# Tuning an antibody Fv against a halobacterial RidA protein

The target is a RidA family protein from Halobacteria, possibly a single domain of it. The site is a glutamate-rich surface of helices bordered by a loop. Every structure and binding outcome here is a computational prediction, with nothing measured.

Target: MKPIEPAGHSPPVPISPGVTHDDLLFVSGQVPQEPDSGRILGDDVETQTEAVLENLESVLNEADASLDDVVKTQVFLADIADFDGMNEAYETIVPEPYPARSAVEVGGLVGDILVEIEAIAVVDRD

Starting Fv: VH: QVQLVQSGAEVKKPGASVKLSCKASGFTFTYSGISWVRQAPGQGLEWMGEIRTLSRAINYAQKFQGRVTITADTSTSTAYMELSSLRSEDTAVYYCARRPTPFDEDPDPPLRYLFPSWGQGTLVTVSS VL: DIQMTQSPSSLSASVGDKVTITCHASQGISKKLAWYQQKPGKAPKPLIYAASNLQSGVPSRFSGGGSGADYTLTISSLQPEDFATYYCQQHKYRSRTFGQGTKVEIK

Structure prediction before any mutation:
């Protein structure tokens, strides 16, 4: 198990931003936070989804991967009514062919955020 | 103030490569994308690609895939674009342009989708 | 990549004329469209974002509109400094695309 951490981004909670095991990279749920300050970015789900996906890309890049290598995502929404707004940002950023996906409303997200996304990618084995 | 200062004009022969630079100041470099846009004489604007400087993720226009390489050096706040296998039709002015991301603390969110700031342009001439 | 087609490719007009430029996207872009002005030898400047919102410092004679795949830029009363080339650009997707441009010339 090899932890993956983007430069200058150290989580204040007991997680690794990503973990490789064999040819799989597991990316922790990304939130719409500015990397250095932890400030939540954006008042709407479209902006927050964009920020989440930028943070997800940072973790992928540290493992020499990209969004093209992602095979599964899980989208956690504070409110299912935001599904279309999340998709609008998601489809502009995530390349085809799209990964397998679940998108669900949850009882709560840590912080006052609208969206969190975790991912699984396929990477080169080291 | 936001500035993008590009390297100087280049004259190249067909088949050569060119590497242009774009030095940024007046904003947090890692909180922006840097795009490259070219314009042949008398022609329109042609987006070539963009690097997101924090993640180093890159998107290339399909037309340039395989010939263009875009990179960035965060320690010098400089983006680079290298175009290989030059042809006479690659004669153009090459601009770099800033695209703010959501991480930029700019209070005007719609600007994240535009190019509010451009370099002065670099003329590349490809001739035999 | 989304294709952006402007009409007309060029036009001649006099100071005081009303000018309308159209931009057609190959698919709907949800009003995520910008307009840029470019004068010879200069980098483009943004005029309008999100189809209809004026950039700070842009004169009110400029306006934008449209939805879906079809958009317009209007200059209500052309001024000498407005003779330039105008480009639309979709900003819905990361792979940006520009229209081919519309040159506005002095009649």
């Amino acid at each position: 198990m090899k932890p993956i951490e983007p430069a200058g981004h150290s989580p204040p909670v007991p997680i690794s931003p990503g973990v490789t095991h064999d040819d799989l990279l597991f990316v922790s749920g990304q939130v719409p936070q500015e990397p250095d300050s932890g400030r939540i970015l954006g008042d709407d789900v479209e902006t927050q989804t964009e920020a989440v996906l930028e943070n997800l890309e940072s973790v992928l890049n540290e493992a020499d991967a990209s969004l093209d290598d992602v095979v599964k995502t899980q989208v956690f929404l504070a409110d299912i009514a935001d599904f279309d707004g999340m998709n609008e940002a998601y489809e502009t950023i995530v390349p085809e062919p799209y990964p397998a996906r679940s998108a669900v409303e949850v009882g709560g997200l840590v912080g006052d955020i609208l969206v969190e996304i975790e991912a699984i990618a396929v990477v080169d084995r080291d | 103030q936001v500035q993008l200062v590009q390297s100087g004009a280049e004259v190249k022969k067909p088949g050569a490569s060119v590497k242009l630079s774009c030095k940024a100041s007046g904003f947090t470099f890692t909180y922006s994308g840097i795009s490259w846009v070219r314009q042949a004489p008398g022609q329109g604007l042609e987006w070539m690609g963009e690097i997101r400087t924090l993640s180093r993720a890159i998107n290339y226009a399909q037309k340039f895939q395989g010939r263009v390489t875009i990179t960035a050096d965060t320690s010098t706040s400089t983006a680079y674009m290298e175009l290989s296998s030059l042809r006479s039709e690659d004669t153009a002015v090459y601009y770099c342009a800033r695209r703010p991301t959501p991480f930029d603390e700019d209070p005007d969110p719609p600007l994240r989708y535009l190019f509010p700031s451009w370099g002065q342009g670099t003329l590349v001439t490809v001739s035999s | 990549d989304i294709q952006m087609t402007q009409s007309p490719s060029s036009l001649s007009a006099s100071v005081g004329d009303k000018v309308t430029i159209t931009c057609h996207a190959s698919q709907g872009i949800s009003k995520k469209l910008a307009w840029y002005q470019q004068k010879p030898g200069k980098a483009p400047k943004p005029l309008i974002y999100a189809a209809s919102n004026l950039q700070s410092g842009v004169p009110s004679r400029f306006s934008g509109g449209g939805s879906g795949a079809d958009y317009t830029l209007t200059i209500s009363s052309l001024q000498p400094e407005d003779f330039a080339t105008y480009y639309c650009q979709q900003h819905k997707y990361r792979s940006r695309t520009f229209g081919q441009g519309t040159k506005v010339e002095i009649k």

H: and L: mark the binder's heavy and light chains, and unprefixed residues belong to the target. Numbering is sequential along each chain. Each candidate is built on and compared with the template, meaning the best design so far.

## Around the rim of the site

The first candidate combines H:A57N and L:R94F. H:Ala57, in CDR-H2, only grazes Glu57, while L:Arg94, in CDR-L3, forms salt bridges with Glu54 and Glu57 and rests on Ile93. With this pair, predicted affinity falls sharply. No reliable pose emerges. Losing a positive charge beside two glutamates is a plausible cause, but the substitutions cannot be separated.

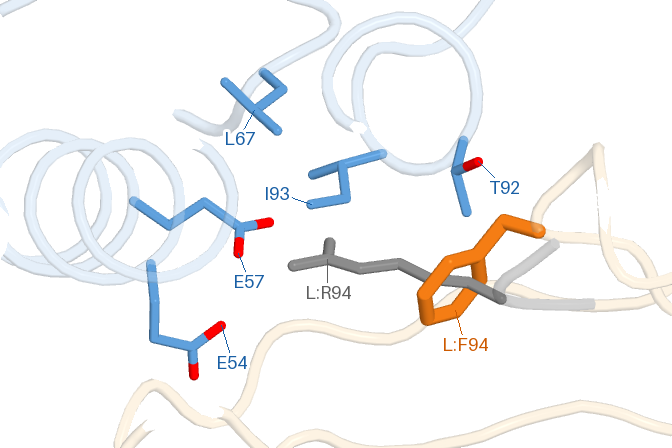
L:R94F near Glu54, Glu57, Thr92 and Ile93, with the old side chain gray, the new one orange and target residues blue. Only one of the repeated predictions is pictured each time, with dashes for its possible hydrogen bonds; only those that persist from model to model count as bonds in the text.

Next is H:Y31N in CDR-H1, where the tyrosine lies against Glu34 and hydrogen-bonds to Glu34 and Asp36. If the binder takes this on, its engagement will likely be impaired. The model cannot place it with confidence. Asparagine can hydrogen-bond too, but probably lacks the reach and flat surface to cover this loop.

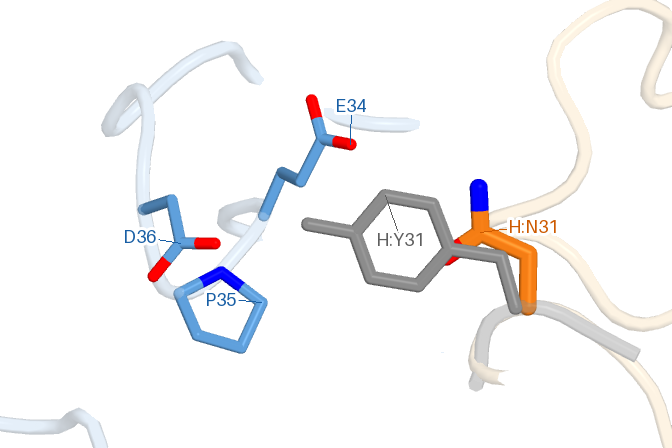
H:Y31N beside Glu34, Pro35 and Asp36.

H:T53I changes a CDR-H2 residue with no steady target contact. The predicted binding verdict is favorable, and H:Ile53 enters the template. The isoleucine makes no steady contact either, but nearby H:Ser55 now packs against Glu54 and hydrogen-bonds to it. The effect looks indirect, perhaps through how the loop sits.

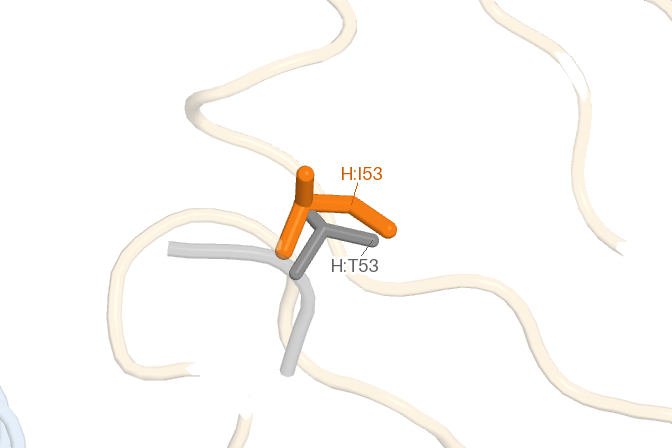
H:T53I, with no target residue close enough to draw.

## CDR-H3 and its neighbors

H:F103T replaces a CDR-H3 ring nestled among Glu34, Pro35, Leu41, Ala51, Glu54 and Asn55. Against the template, it likely loses on binding by a wide margin. The prediction yields no dependable complex. A small, polar threonine presumably cannot fill the space between the target's loop and helix.

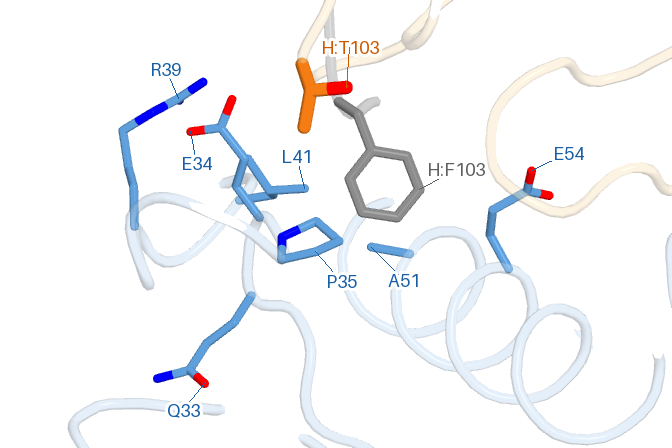
H:F103T laid onto the earlier design's pose, among target residues including Pro35, Leu41, Ala51 and Glu54.

Another candidate pairs H:R99G with L:Y93V. H:Arg99, in CDR-H3, has no steady target contact, and L:Tyr93 just brushes Glu91 and Thr92. This is probably a much worse binder, with no trustworthy pose. Such sparse contacts do not explain it. Glycine might loosen CDR-H3, though either substitution could be responsible.

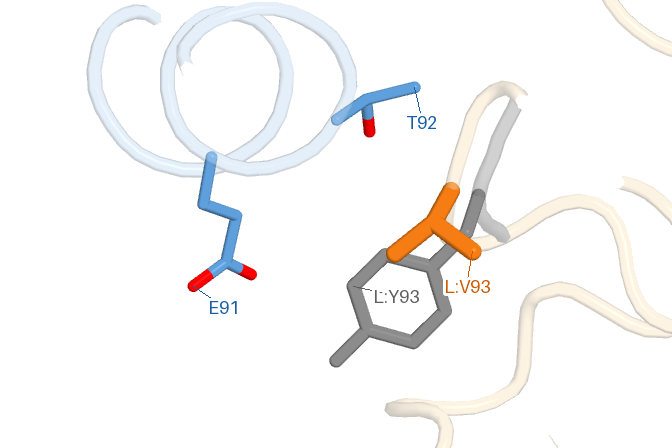
L:Y93V beside Glu91 and Thr92.

H:D108S removes a negative charge from a CDR-H3 position that makes no lasting contact. With it, predicted affinity stays about where it was. The serine also stays clear of the target, so the tie is unsurprising. The template keeps its aspartate.

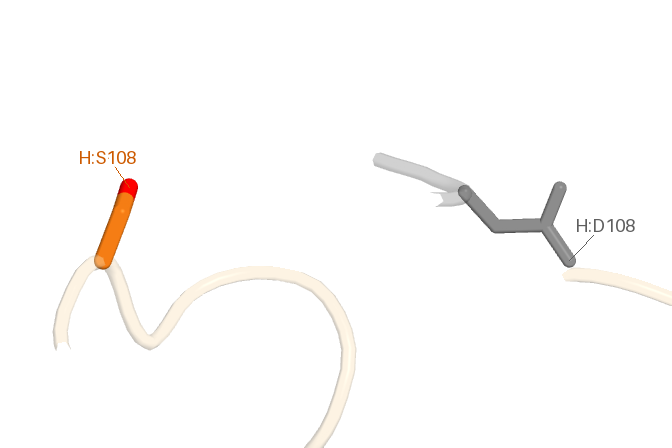
H:D108S with the old binder laid onto the new pose and no target residue near enough to show.

## Along the target's loop and adjoining helix

H:L54F alters the CDR-H2 residue that leans on Pro35. If the binder takes it on, engagement will likely be enhanced, and it joins the template. The phenylalanine still meets Pro35, and aromatic rings often stack well on proline, which may explain the gain. H:Phe103 also trades its Pro35 and Ala51 contacts for a backbone hydrogen bond with Arg39, and L:Tyr93 settles against Thr92.

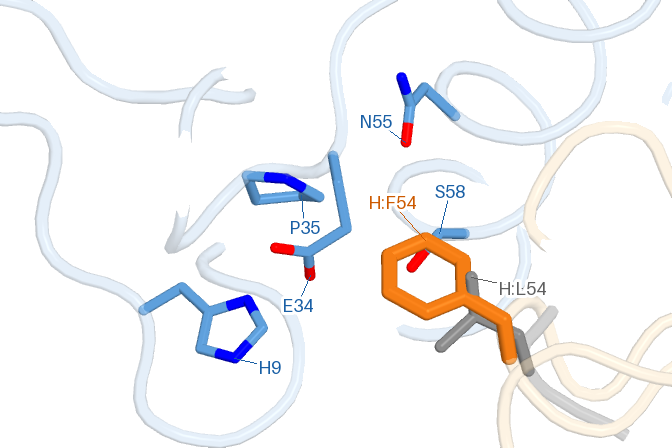
H:L54F with His9, Glu34, Pro35, Asn55 and Ser58.

H:R99L comes alone, at a point where the arginine makes only glancing contact with Glu50. The predicted verdict is strongly unfavorable. Leucine has no steady target contact. Across the interface, L:Tyr93 leaves Thr92 and L:Arg94 loses its Glu54 salt bridge, while L:Lys92 gains a backbone hydrogen bond with Thr92. Both candidates lacking H:Arg99 fare badly, so it may support the loop's shape or supply useful charge near this acidic surface.

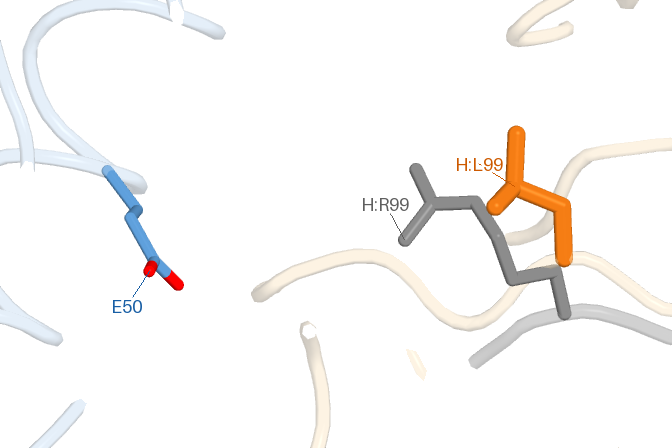
H:R99L near Glu50.

H:Y31F removes just the hydroxyl from a tyrosine that, in this template, simply packs on Glu34. It likely ties on binding and is not kept. Phenylalanine holds the Glu34 contact. Elsewhere, H:Phe54 reaches His9 and L:Lys32 replaces L:Tyr93 against Thr92. Taken with the asparagine result, this suggests that the ring matters more than the hydroxyl.

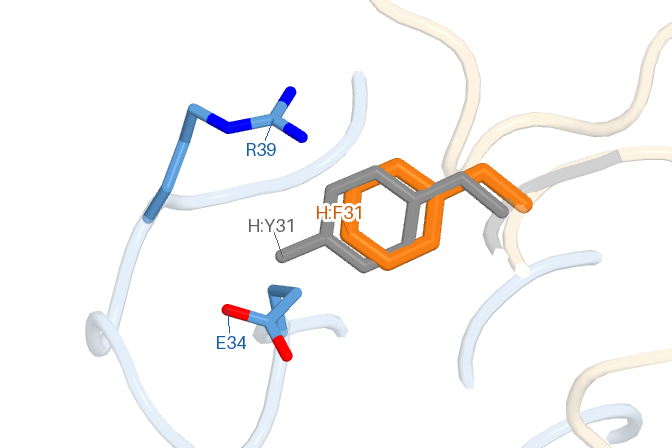
H:Y31F beside Glu34 and Arg39.

H:S55Y replaces a serine that hydrogen-bonds to Glu54 and sits against Glu54, Glu57 and Ser58. The result is probably a far weaker binder. No convincing pose is found. The serine lies so close to the helix that a tyrosine probably has no room.

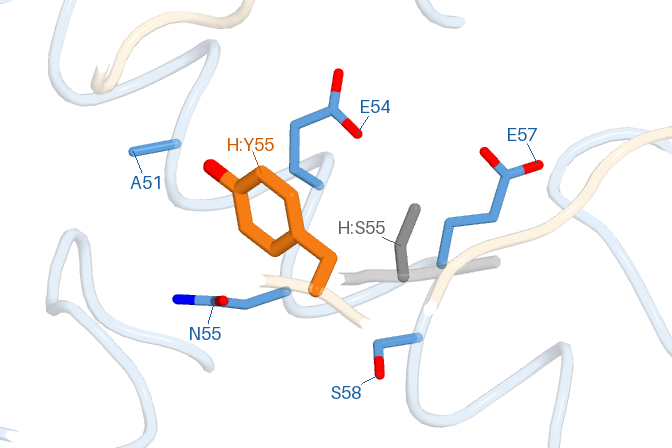
H:S55Y against the helix bearing Ala51, Glu54, Asn55, Glu57 and Ser58.

The next candidate combines H:F54L, restoring leucine at Pro35, with H:R56Q, replacing an arginine that pairs with Glu62. Predicted affinity falls. Leucine still touches Pro35, but glutamine only skims Asn61. H:Arg52 and H:Ser55 lose their hold on Glu54, although H:Tyr31 and H:Phe103 gain contacts on the target's loop. Undoing an earlier gain could account for the drop, so the value of the Glu62 salt bridge remains uncertain.

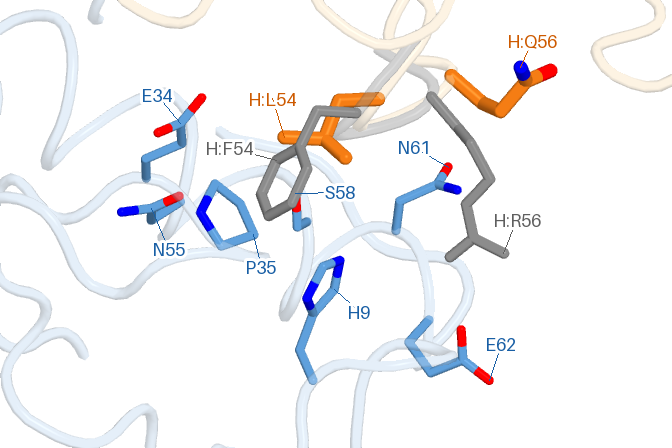
H:F54L and H:R56Q, with target residues including Pro35, Asn61 and Glu62.

## The CDR-H3 flank and the light-chain edge

H:D108S returns, now on the template carrying H:Phe54, where the aspartate still has no steady contact. This time engagement will likely be enhanced, and the serine is carried forward. It makes no steady contact itself, and L:Arg94 loses its Glu54 salt bridge, so the contacts do not explain the gain. Less negative charge near an acidic target might help, but the earlier tie suggests an effect that depends on context or on variation between predictions.

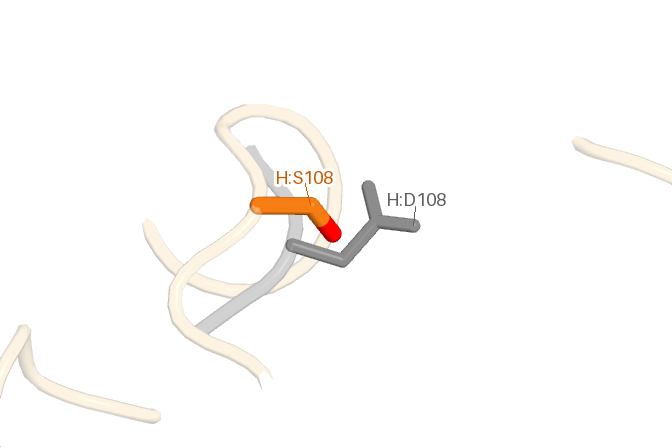
H:D108S, with no target residue within drawing range.

H:A57G arrives together with L:S95L. The alanine lightly touches Glu57 and Asn61, and the CDR-L3 serine has no steady target contact. The predicted verdict is favorable, and both enter the template. Neither position changes its own contacts. However, H:Arg52 gains a salt bridge to Glu57, H:Thr101 packs on Glu54, and H:Ser55 gives up hydrogen bonds with Glu54 and Asn61 for one with Glu57. L:Tyr93 eases off Thr92. Glycine may let CDR-H2 reseat, but the credit belongs to the pair.

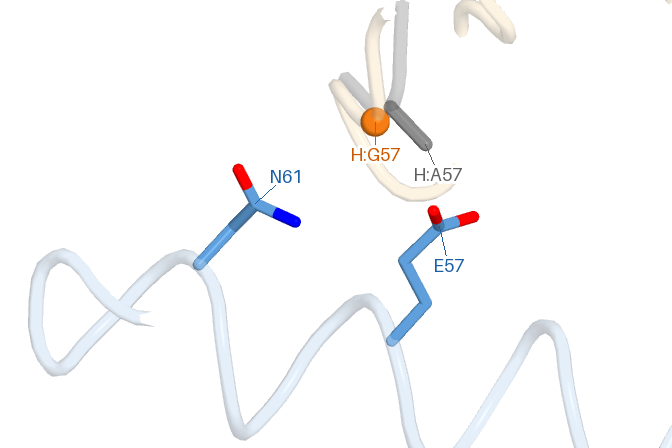
H:A57G beside Glu57 and Asn61.

L:Y93H swaps a ring at the fringe of Glu91 and Thr92. Against the template, it likely ties on binding, so tyrosine stays. Histidine makes the same faint contacts, while L:Lys32 stops packing on Glu88. This position seems to accept either ring.

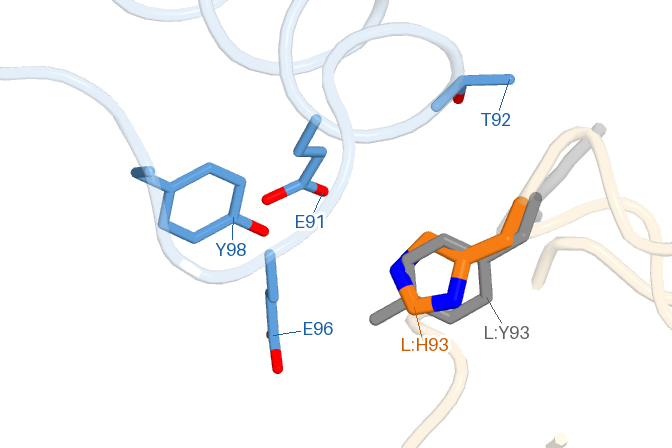
L:Y93H with Glu91, Thr92, Glu96 and Tyr98.

H:F54V is paired with L:K32T. The phenylalanine rests on Pro35, and the CDR-L1 lysine packs against Glu88 and forms a salt bridge with it. This is probably a much poorer binder. Valine keeps a Pro35 contact, but threonine touches Thr92 instead of Glu88, and L:Lys92 loses its salt bridge to Glu91. H:Thr101 leaves Glu54, while H:Arg52 and H:Ser55 form new bonds to it. The smaller side chain at Pro35 and the lost light-chain charge pairs could both contribute.

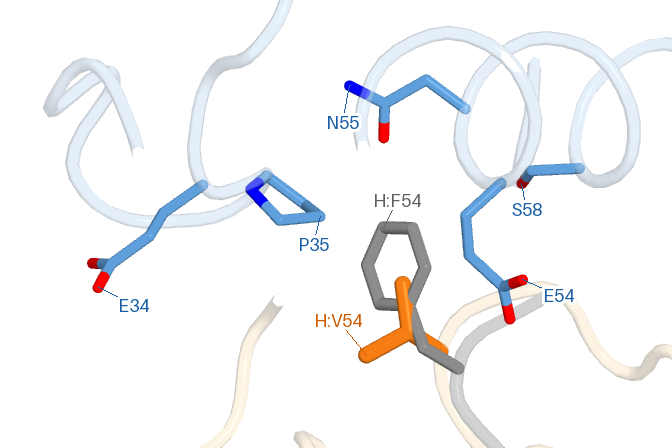
H:F54V near Glu34, Pro35, Glu54, Asn55 and Ser58.

L:R94D reverses the charge of a residue that pairs with Glu57, packs on Ile93 and shares a backbone-to-backbone hydrogen bond with Thr92. Predicted affinity falls steeply. Only the backbone bond survives, and L:Lys32 also stops packing on Glu88. Aspartate is probably repelled by Glu57 and too short to cover Ile93. Since the phenylalanine-bearing candidate also fares badly, a long, positive side chain seems to suit this spot.

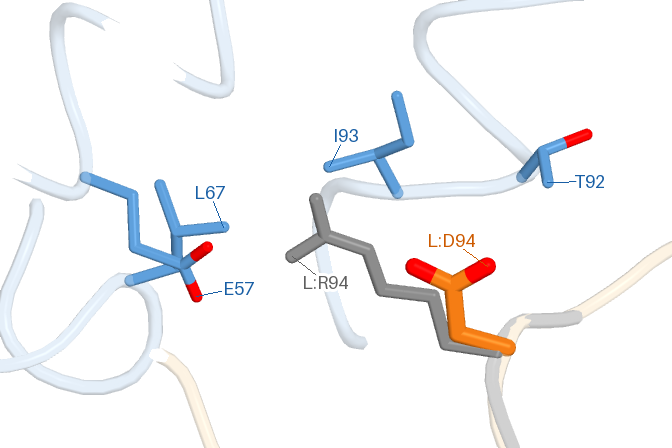
L:R94D with Glu57, Leu67, Thr92 and Ile93.

## What this target wants

The best design carries H:T53I, H:L54F, H:A57G, H:D108S and L:S95L. It is predicted to bind far better than the starting Fv, with a confidently modelled interface.

Final Fv: VH: QVQLVQSGAEVKKPGASVKLSCKASGFTFTYSGISWVRQAPGQGLEWMGEIRIFSRGINYAQKFQGRVTITADTSTSTAYMELSSLRSEDTAVYYCARRPTPFDEDPSPPLRYLFPSWGQGTLVTVSS VL: DIQMTQSPSSLSASVGDKVTITCHASQGISKKLAWYQQKPGKAPKPLIYAASNLQSGVPSRFSGGGSGADYTLTISSLQPEDFATYYCQQHKYRLRTFGQGTKVEIK

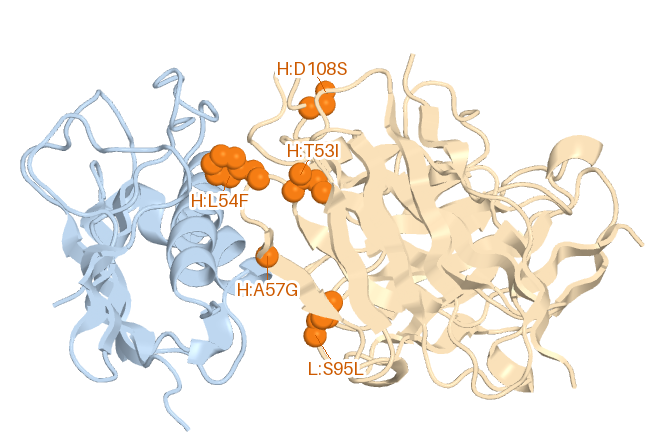
The final complex, with the target pale blue, the binder pale orange and side chains that differ from the start as orange spheres.

The predictions favor aromatic rings along the target's loop: H:Phe103 between Leu41 and the helix, H:Phe54 on Pro35, and tyrosine or phenylalanine at H:31 against Glu34. Beside the helix, they favor a small residue at H:55, where serine hydrogen-bonds to Glu57.

They also favor positive side chains facing the glutamates. L:Arg94 at Glu57 has the most direct support, and H:Arg99 appears important despite scant contact. The final model also pairs H:Arg52 with Glu57, H:Arg112 with Glu50, L:Lys32 with Glu88 and L:Lys92 with Glu91, though none of these four is tested alone. Positions with little or no contact deserve attention too, since most of the retained substitutions lie there.

The changes to avoid, by these predictions, are small polar residues at H:31 or H:103, bulk at H:55, loss of the arginine at H:99, and a negative charge at L:94.